The binder, a nanobody, covers a surface of a DUF4286 domain-containing protein from Bacteroidales where helices rich in acidic residues run beside strands bearing aromatic and other nonpolar side chains. Every structure and binding effect described here is predicted by computation, not measured.

Target: MIVYNTTFHAHNDAVERFLEWLRAEYIPKATVDGRLSEPRLTLVLNAEESDGRNYSLQFRASDVDTLRAWYEEVGDDLVEEMAKRFGHQVAGFSTLLEEVDL

Starting binder: QVQLVESGGGLVQAGGSLRLSCAASERSIFIKQMGWFRQAPGKEREFVAAIRLRDNSTDYADSVKGRFTISRDNNKNTISLQMNSLKPEDTAVYYCAAIIGERFRGGGDDELHWGQGTQVTVSS

Modelled complex:
Amino acid sequence: MIVYNTTFHAHNDAVERFLEWLRAEYIPKATVDGRLSEPRLTLVLNAEESDGRNYSLQFRASDVDTLRAWYEEVGDDLVEEMAKRFGHQVAGFSTLLEEVDL
Amino acid sequence: QVQLVESGGGLVQAGGSLRLSCAASERSIFIKQMGWFRQAPGKEREFVAAIRLRDNSTDYADSVKGRFTISRDNNKNTISLQMNSLKPEDTAVYYCAAIIGERFRGGGDDELHWGQGTQVTVSS
């Protein structure tokens, strides 16, 4: 299983609106066809001085090829919409993780 | 982390043809666009051709239109550049390039990544 992780930095004046949009639009649209599943949104606990908050949003996908197809068909457009809606108030960095057996 | 590996370069006579290939690594997920640039000795790197992965739309530099064709291979992370009617002025190192969306900073700034390059030499 692959974990698609994106760490977002949202400026303080946009956090509430960003989280509302993630719940209402991004997550439903990202998961509607079942290629991404098990959304998990977490707050990254930071040092005291910050102009915003960092959130990790993770999804599971069966393999790299499934995630790639999803990104080309769905994800690129969703990220573009996010950039248009929030501008410089939100930035992100995506990483791929592979689950390892314990 | 995208890794791009070019192949298919070499020496060819003017008027001849070559086909370049570029493979992105299996772990390359967030590719938005792939393409080719070239750099002749003592010159700046210049755009040659690009293909957008979302819809396979293509774009070409004026200097290569009608002679070069960019394509994707069977939904793999591989693109090709078919180069026909080659001229000595096409001599350059050809670089595969990709626009990657793993990082965004609002306003649409995407990272551009490069392969190691493959030499194309067109002799008179």

Residues are numbered sequentially along each chain, not by an antibody scheme. Each step alters the binder that is the running best, and its substitutions carry forward only where stated.

What happens with G106->D in CDR3, where glycine grazes target A83, G87, H88 and V90?

Result: Computed binding is about level. Aspartate brushes only H88, suggesting that this position contributes little.

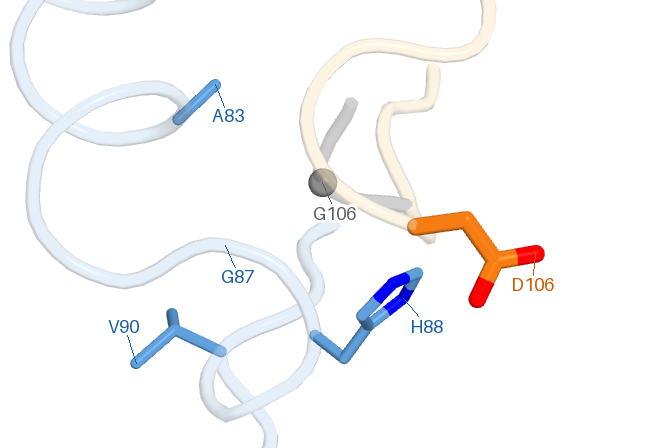
G106->D near target A83, G87, H88 and V90, with the old side chain gray, the new one orange and target residues blue. Here and below, any dashes link polar atoms that lie close in one sampled model; the text goes by what most predictions agree on, which may be fewer bonds.

What does F30->T do in CDR1, where the ring rests against target Y4, Y71 and S94?

Result: Predicted affinity falls. Threonine reaches only Y71, binder I29 shifts from target L96 to Y4, and binder K32 loses Y71. A small side chain probably cannot span this aromatic patch.

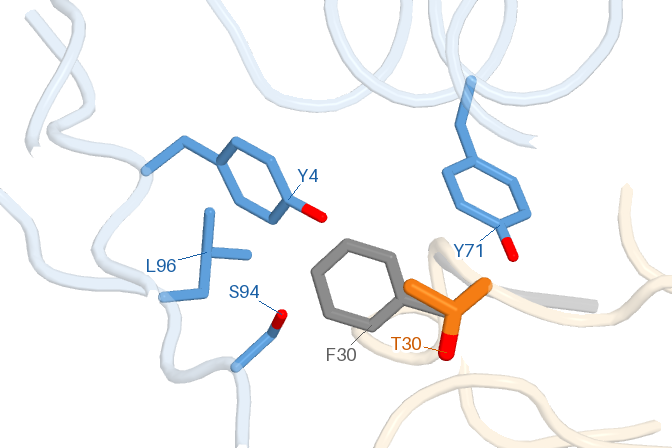
F30->T beside target Y4, Y71, S94 and L96.

In CDR3, F104 nestles among target F8, V79, M82, V90, A91 and G92, with a backbone hydrogen bond to G92. How does F104->W fare?

Result: It ranks about the same. Tryptophan keeps the bond and trades target V90 for T6, so the pocket appears to accept either aromatic side chain.

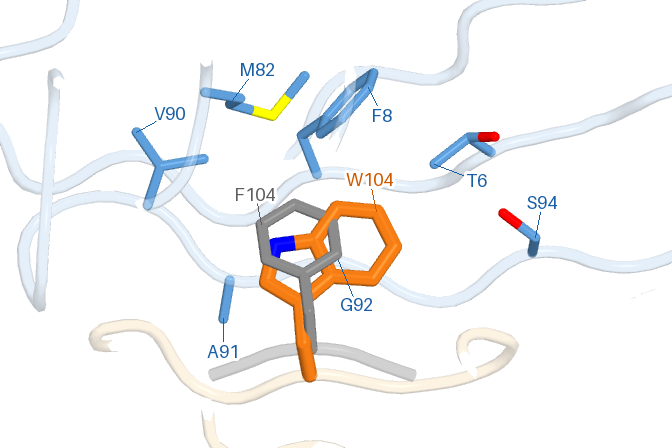
F104->W among target T6, F8, M82, V90 and G92.

What if S28->A in CDR1 accompanies F104->S and G106->R? Binder S28 skims target R68, F104 fills the nonpolar pocket, and G106 lies at its rim.

Result: The design ranks far worse, and no reliable bound arrangement emerges. Emptying the pocket is a plausible cause, though the three effects cannot be separated.

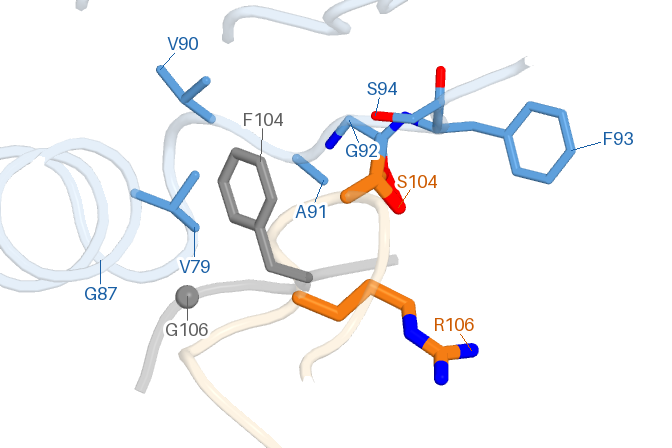
F104->S and G106->R near target V79, G87, V90 and G92.

How does I29->V work out in CDR1, where isoleucine meets target V64, L67, R68 and L96?

Result: Predicted affinity rises, and V29 joins the running best. Valine gives up V64 and keeps the rest. The shorter branched side chain may fit more easily, but the contacts alone do not explain the gain.

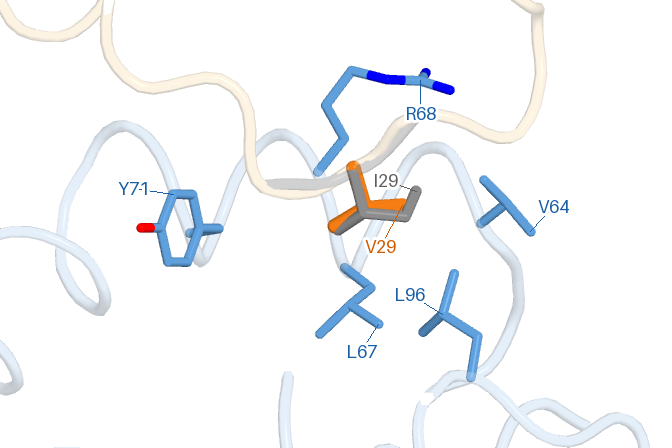
I29->V beside target V64, L67, R68 and L96.

E102 in CDR3 leans on target F93 and pairs its backbone with that of S94. What follows from E102->N?

Result: Computed binding goes up, and N102 is kept. The backbone bond survives without the F93 contact, while binder F104 gains contact with target V90. Shedding a negative charge may help against this acidic target.

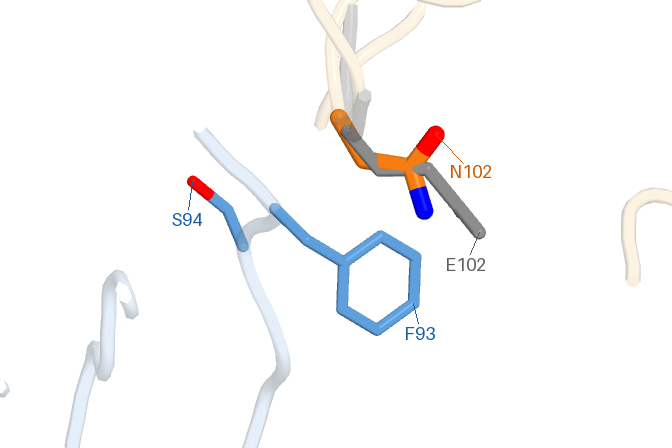
E102->N next to target F93 and S94.

What about L53->E in CDR2, where leucine lies against target E72?

Result: It scores far below the running best. The two glutamates probably repel each other, and binder E26, S28 and N77 all lose their hold on target R68.

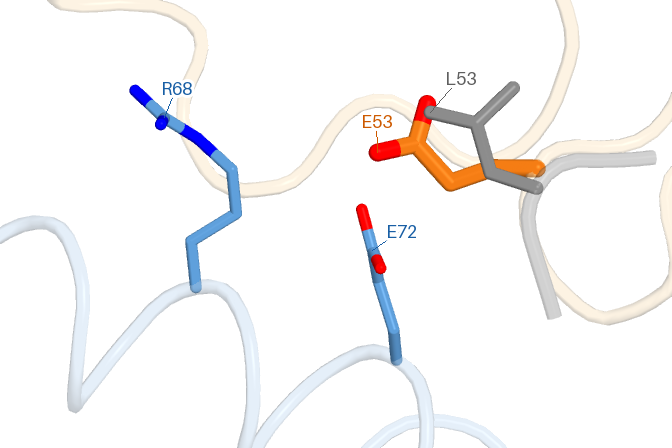
L53->E near target R68 and E72.

R27 in CDR1 only brushes target L96. What does R27->F change?

Result: It is predicted to impair binding. The ring finds no lasting partner, and binder K32 slips off target Y71. Losing a positive charge may matter, but the contacts offer no clear reason.

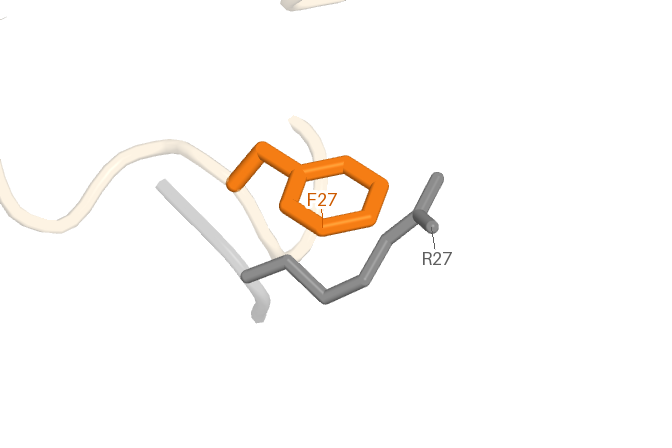
R27->F, with no target residue near enough to show.

How do F30->V and R103->P fare together? F30 contacts target Y4, Y71 and S94, while R103 in CDR3 rests on target F93.

Result: Computed binding goes down sharply, and the binder cannot be placed with confidence. Valine may underfill the aromatic patch, and proline may distort the backbone that pairs with the target strand; either could be responsible.

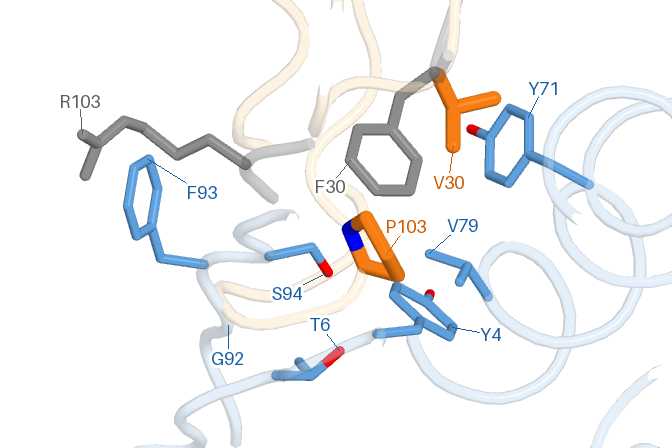
F30->V and R103->P laid onto the earlier design's pose, near target Y4, Y71, F93 and S94.

What comes of V29->P with R54->N? V29 now touches target L67 and R68, and R54 in CDR2 forms salt bridges with target D77 and E80.

Result: Predicted affinity falls steeply. Proline meets target R68 and L96, asparagine touches target E72 without replacing the bridges, and binder S28 loses its backbone bond to R68. Both lost charge pairing and a constrained CDR1 could contribute.

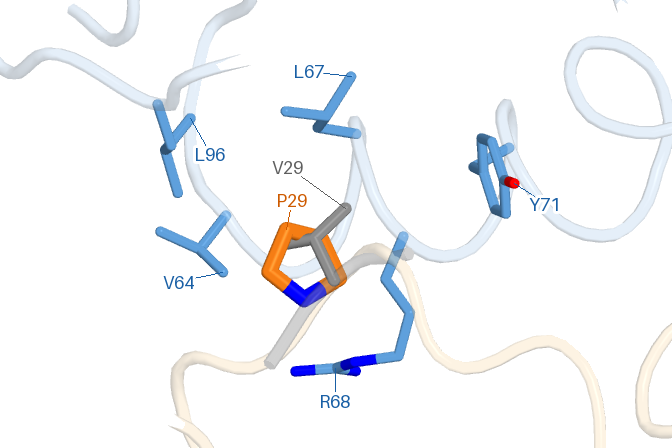
V29->P beside target L67, R68 and L96.

G101 in CDR3 makes only glancing contact with target Y71. What is the effect of G101->N?

Result: The design ranks far worse. Asparagine hydrogen-bonds to target Y71 and D76, but binder K32 loses Y71 and binder F104 loses target V90. A side chain here seems to displace its neighbours.

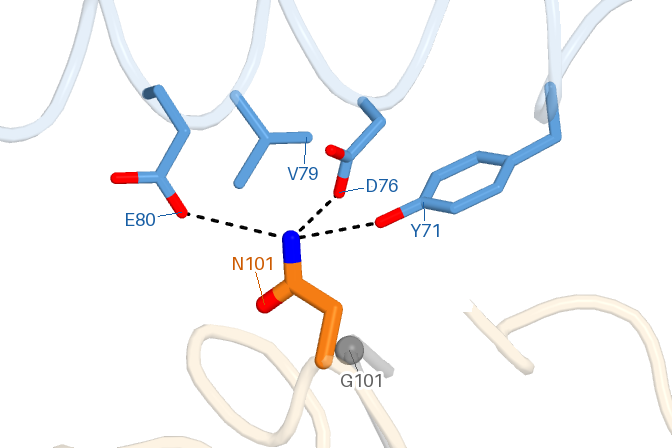
G101->N among target Y71, D76, V79 and E80.

What happens when L53->M, against target E72, is paired with G106->D, at the fringe of target G87, H88 and V90?

Result: The pair is predicted to improve binding, and both carry forward. Methionine stays on E72 and aspartate skims G87 and H88. Binder R27 gains a salt bridge to target E98, and binder F104 reaches target A83. Since G106->D alone was neutral earlier, flexible, uncharged methionine is the likelier contributor, though it is not tested alone.

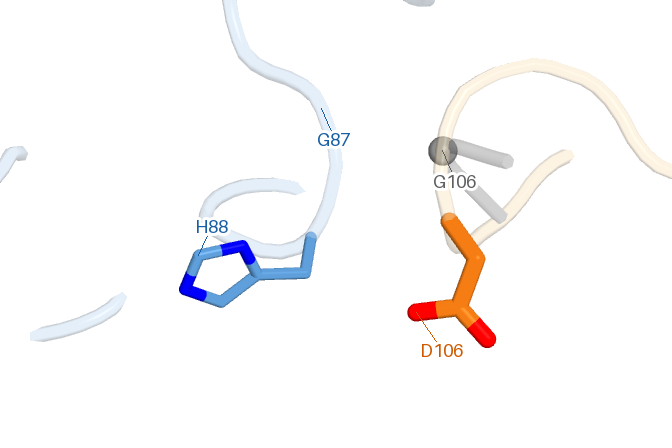
G106->D beside target G87 and H88.

With valine resting on target L67 and R68, how does the reversal V29->I fare?

Result: It scores below the running best. Isoleucine adds target L96, but binder S28 loses its backbone bond to R68. As in the earlier comparison, the extra bulk seems to fit less well.

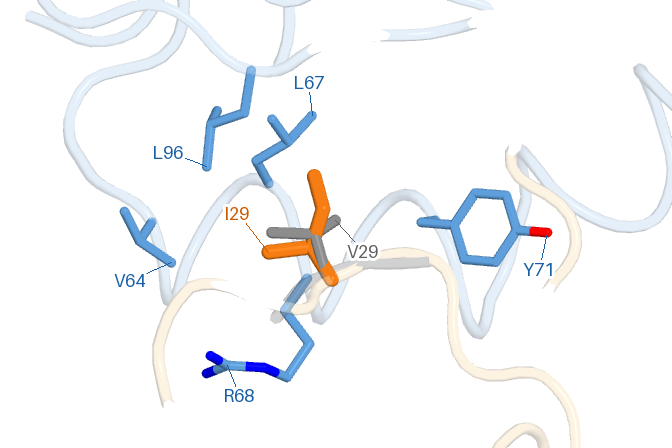
V29->I near target V64, L67, R68 and L96.

What follows from combining E26->Y, M53->S and F104->L? E26 in CDR1 bonds through its backbone to target R68, M53 lies against target E72, and F104 occupies the pocket.

Result: Predicted affinity falls sharply, and no dependable complex emerges. Leucine may be a poor substitute for a ring in the pocket, but any of the three substitutions could contribute.

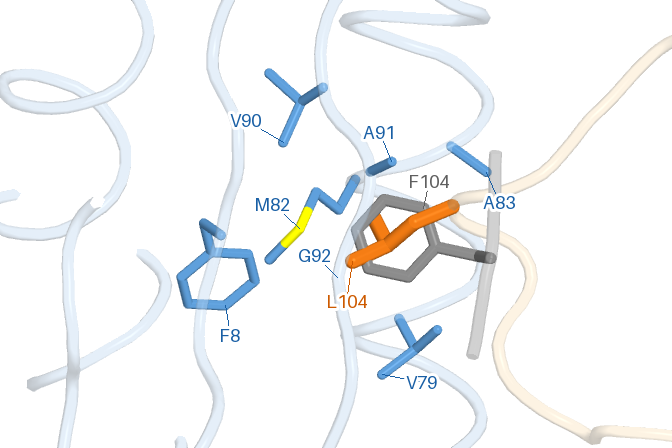
F104->L among target F8, V79, M82, A83 and V90.

What do S28->D, R54->K and R103->E do together? S28 has a backbone bond to target R68, R54 bridges to target D77 and bonds to the E73 backbone, and R103 lies on target F93.

Result: Computed binding goes up, and all three enter the running best. Aspartate has no stable contact, lysine keeps the D77 bridge, and glutamate stays on F93. Binder framework residue R72 comes near the similarly charged target R68. These contacts do not explain the gain.

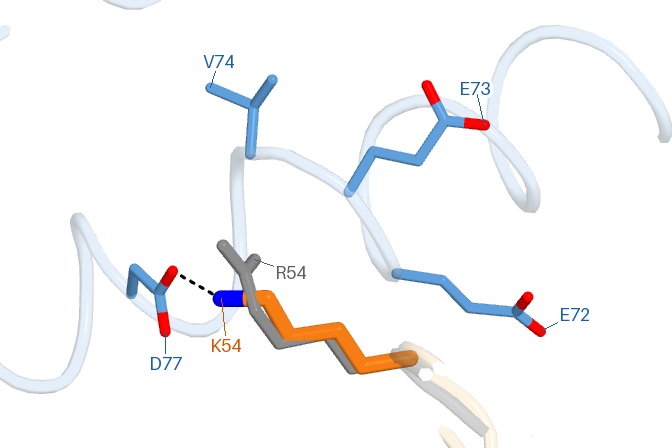
R54->K near target E72, E73 and D77.

The backbone of binder G101 now hydrogen-bonds to target Y71. What does G101->E do?

Result: It scores far below the running best. Glutamate bonds to Y71 and touches target V79, but sits near acidic target D76. Although binder F30 gains target L96, binder K32, F104 and G107 lose target Y71, A83 and G87, respectively. Crowding is again the likely cause, perhaps joined by repulsion.

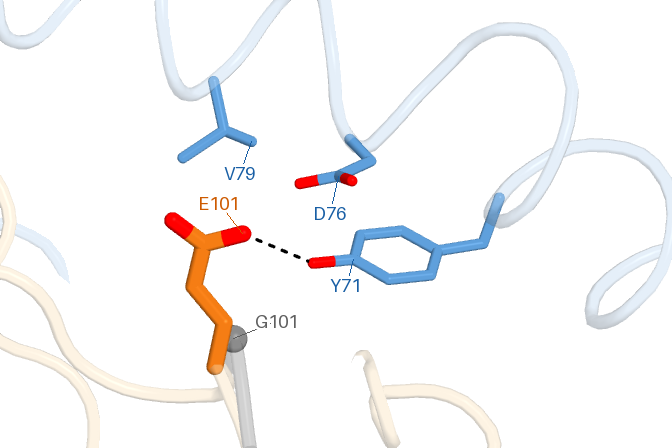
G101->E near target Y71, D76 and V79.

How does F104->W fare in this newer design, where the pocket around phenylalanine also includes target A83?

Result: Predicted affinity is again little changed, so F104 stays. Tryptophan gains target T6 and loses A83 and V90, while binder K54 picks up target E72. The gains and losses may cancel.

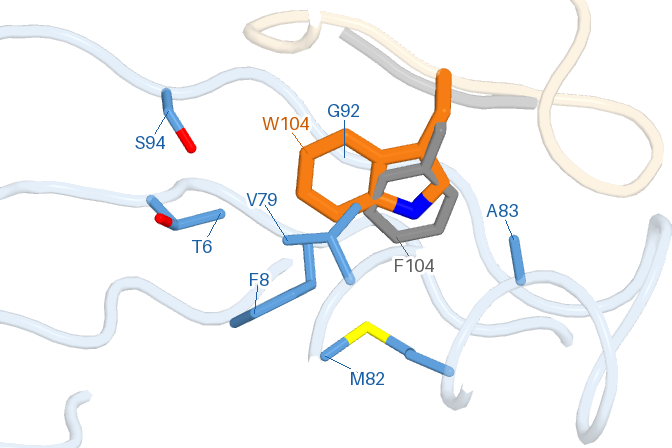
F104->W among target T6, F8, V79, M82 and A83.

With glutamate lying on target F93, what does the reversal E103->R bring?

Result: Computed binding holds about steady, and E103 remains. Arginine also rests on F93, so the sign of the charge seems unimportant here. The earlier gain more likely came from S28->D, R54->K or both.

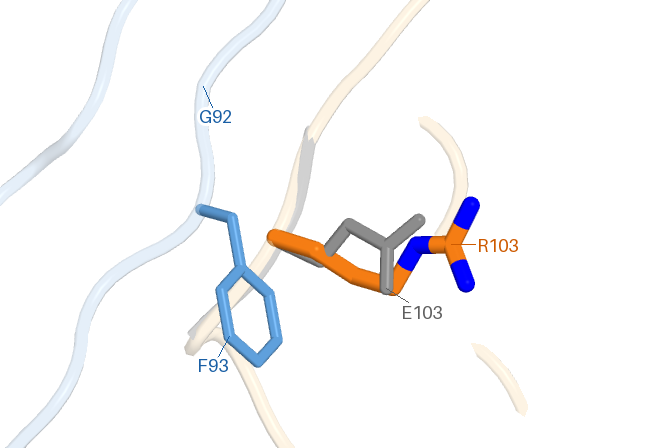
E103->R beside target G92 and F93.

What happens with V29->I, F30->Y and G107->L together? V29 touches target L67 and R68, F30 spans target Y4, Y71 and S94, and G107 in CDR3 pairs backbones with target G87.

Result: The design ranks far worse. Isoleucine adds target Y71 and L96, tyrosine keeps only Y71, and leucine trades the backbone bond for target E80 and A83. Binder K32 and G101 lose Y71, and binder F104 exchanges A83 for target T6. Added bulk may shift both loops, though no single substitution can take all the blame.

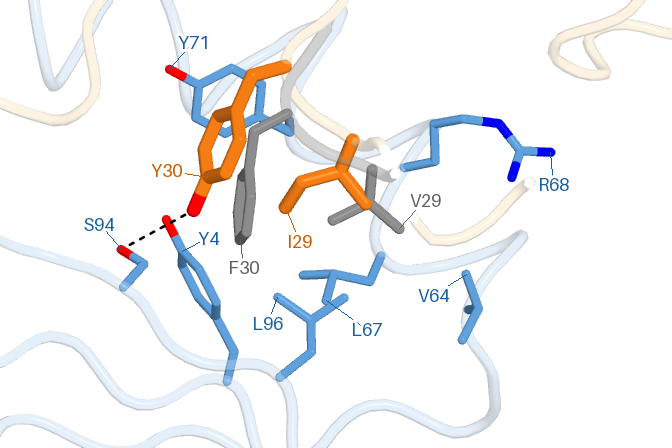
V29->I and F30->Y near target Y4, L67, R68, Y71 and L96.

The best design overall carries S28->D, I29->V, L53->M, R54->K, E102->N, R103->E and G106->D. It ranks far better than the start, and its interface is predicted with confidence.

Final binder: QVQLVESGGGLVQAGGSLRLSCAASERDVFIKQMGWFRQAPGKEREFVAAIRMKDNSTDYADSVKGRFTISRDNNKNTISLQMNSLKPEDTAVYYCAAIIGNEFRDGGDDELHWGQGTQVTVSS

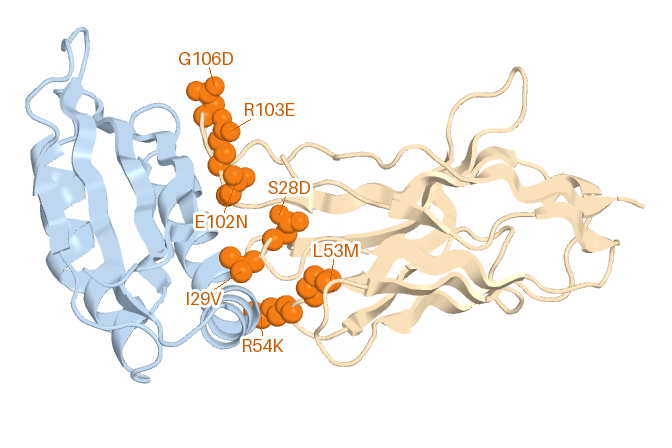
The whole final complex, with the target pale blue, the binder pale orange and side chains that differ from the start as orange spheres.

What does this target want from a binder?

The predictions favor two aromatic anchors: phenylalanine at binder position 30, across target Y4, Y71 and S94, and phenylalanine or tryptophan at 104, in the pocket around target F8, V79 and M82. Backbone bonds from binder N102, F104 and G107 to target S94, G92 and G87 hold CDR3 alongside. Positive side chains at binder positions 32, 54 and 72 pair with target D76, D77 and E72.

Around these, the predictions prefer valine to isoleucine at binder position 29, an uncharged side chain such as methionine at 53, and asparagine to glutamate at 102, while 103 accepts either charge. They argue against replacing glycine at 101, placing an acid at 53 or swapping R27 for a ring. Every design that gives up an aromatic anchor ranks worse, although most of those carry other substitutions too.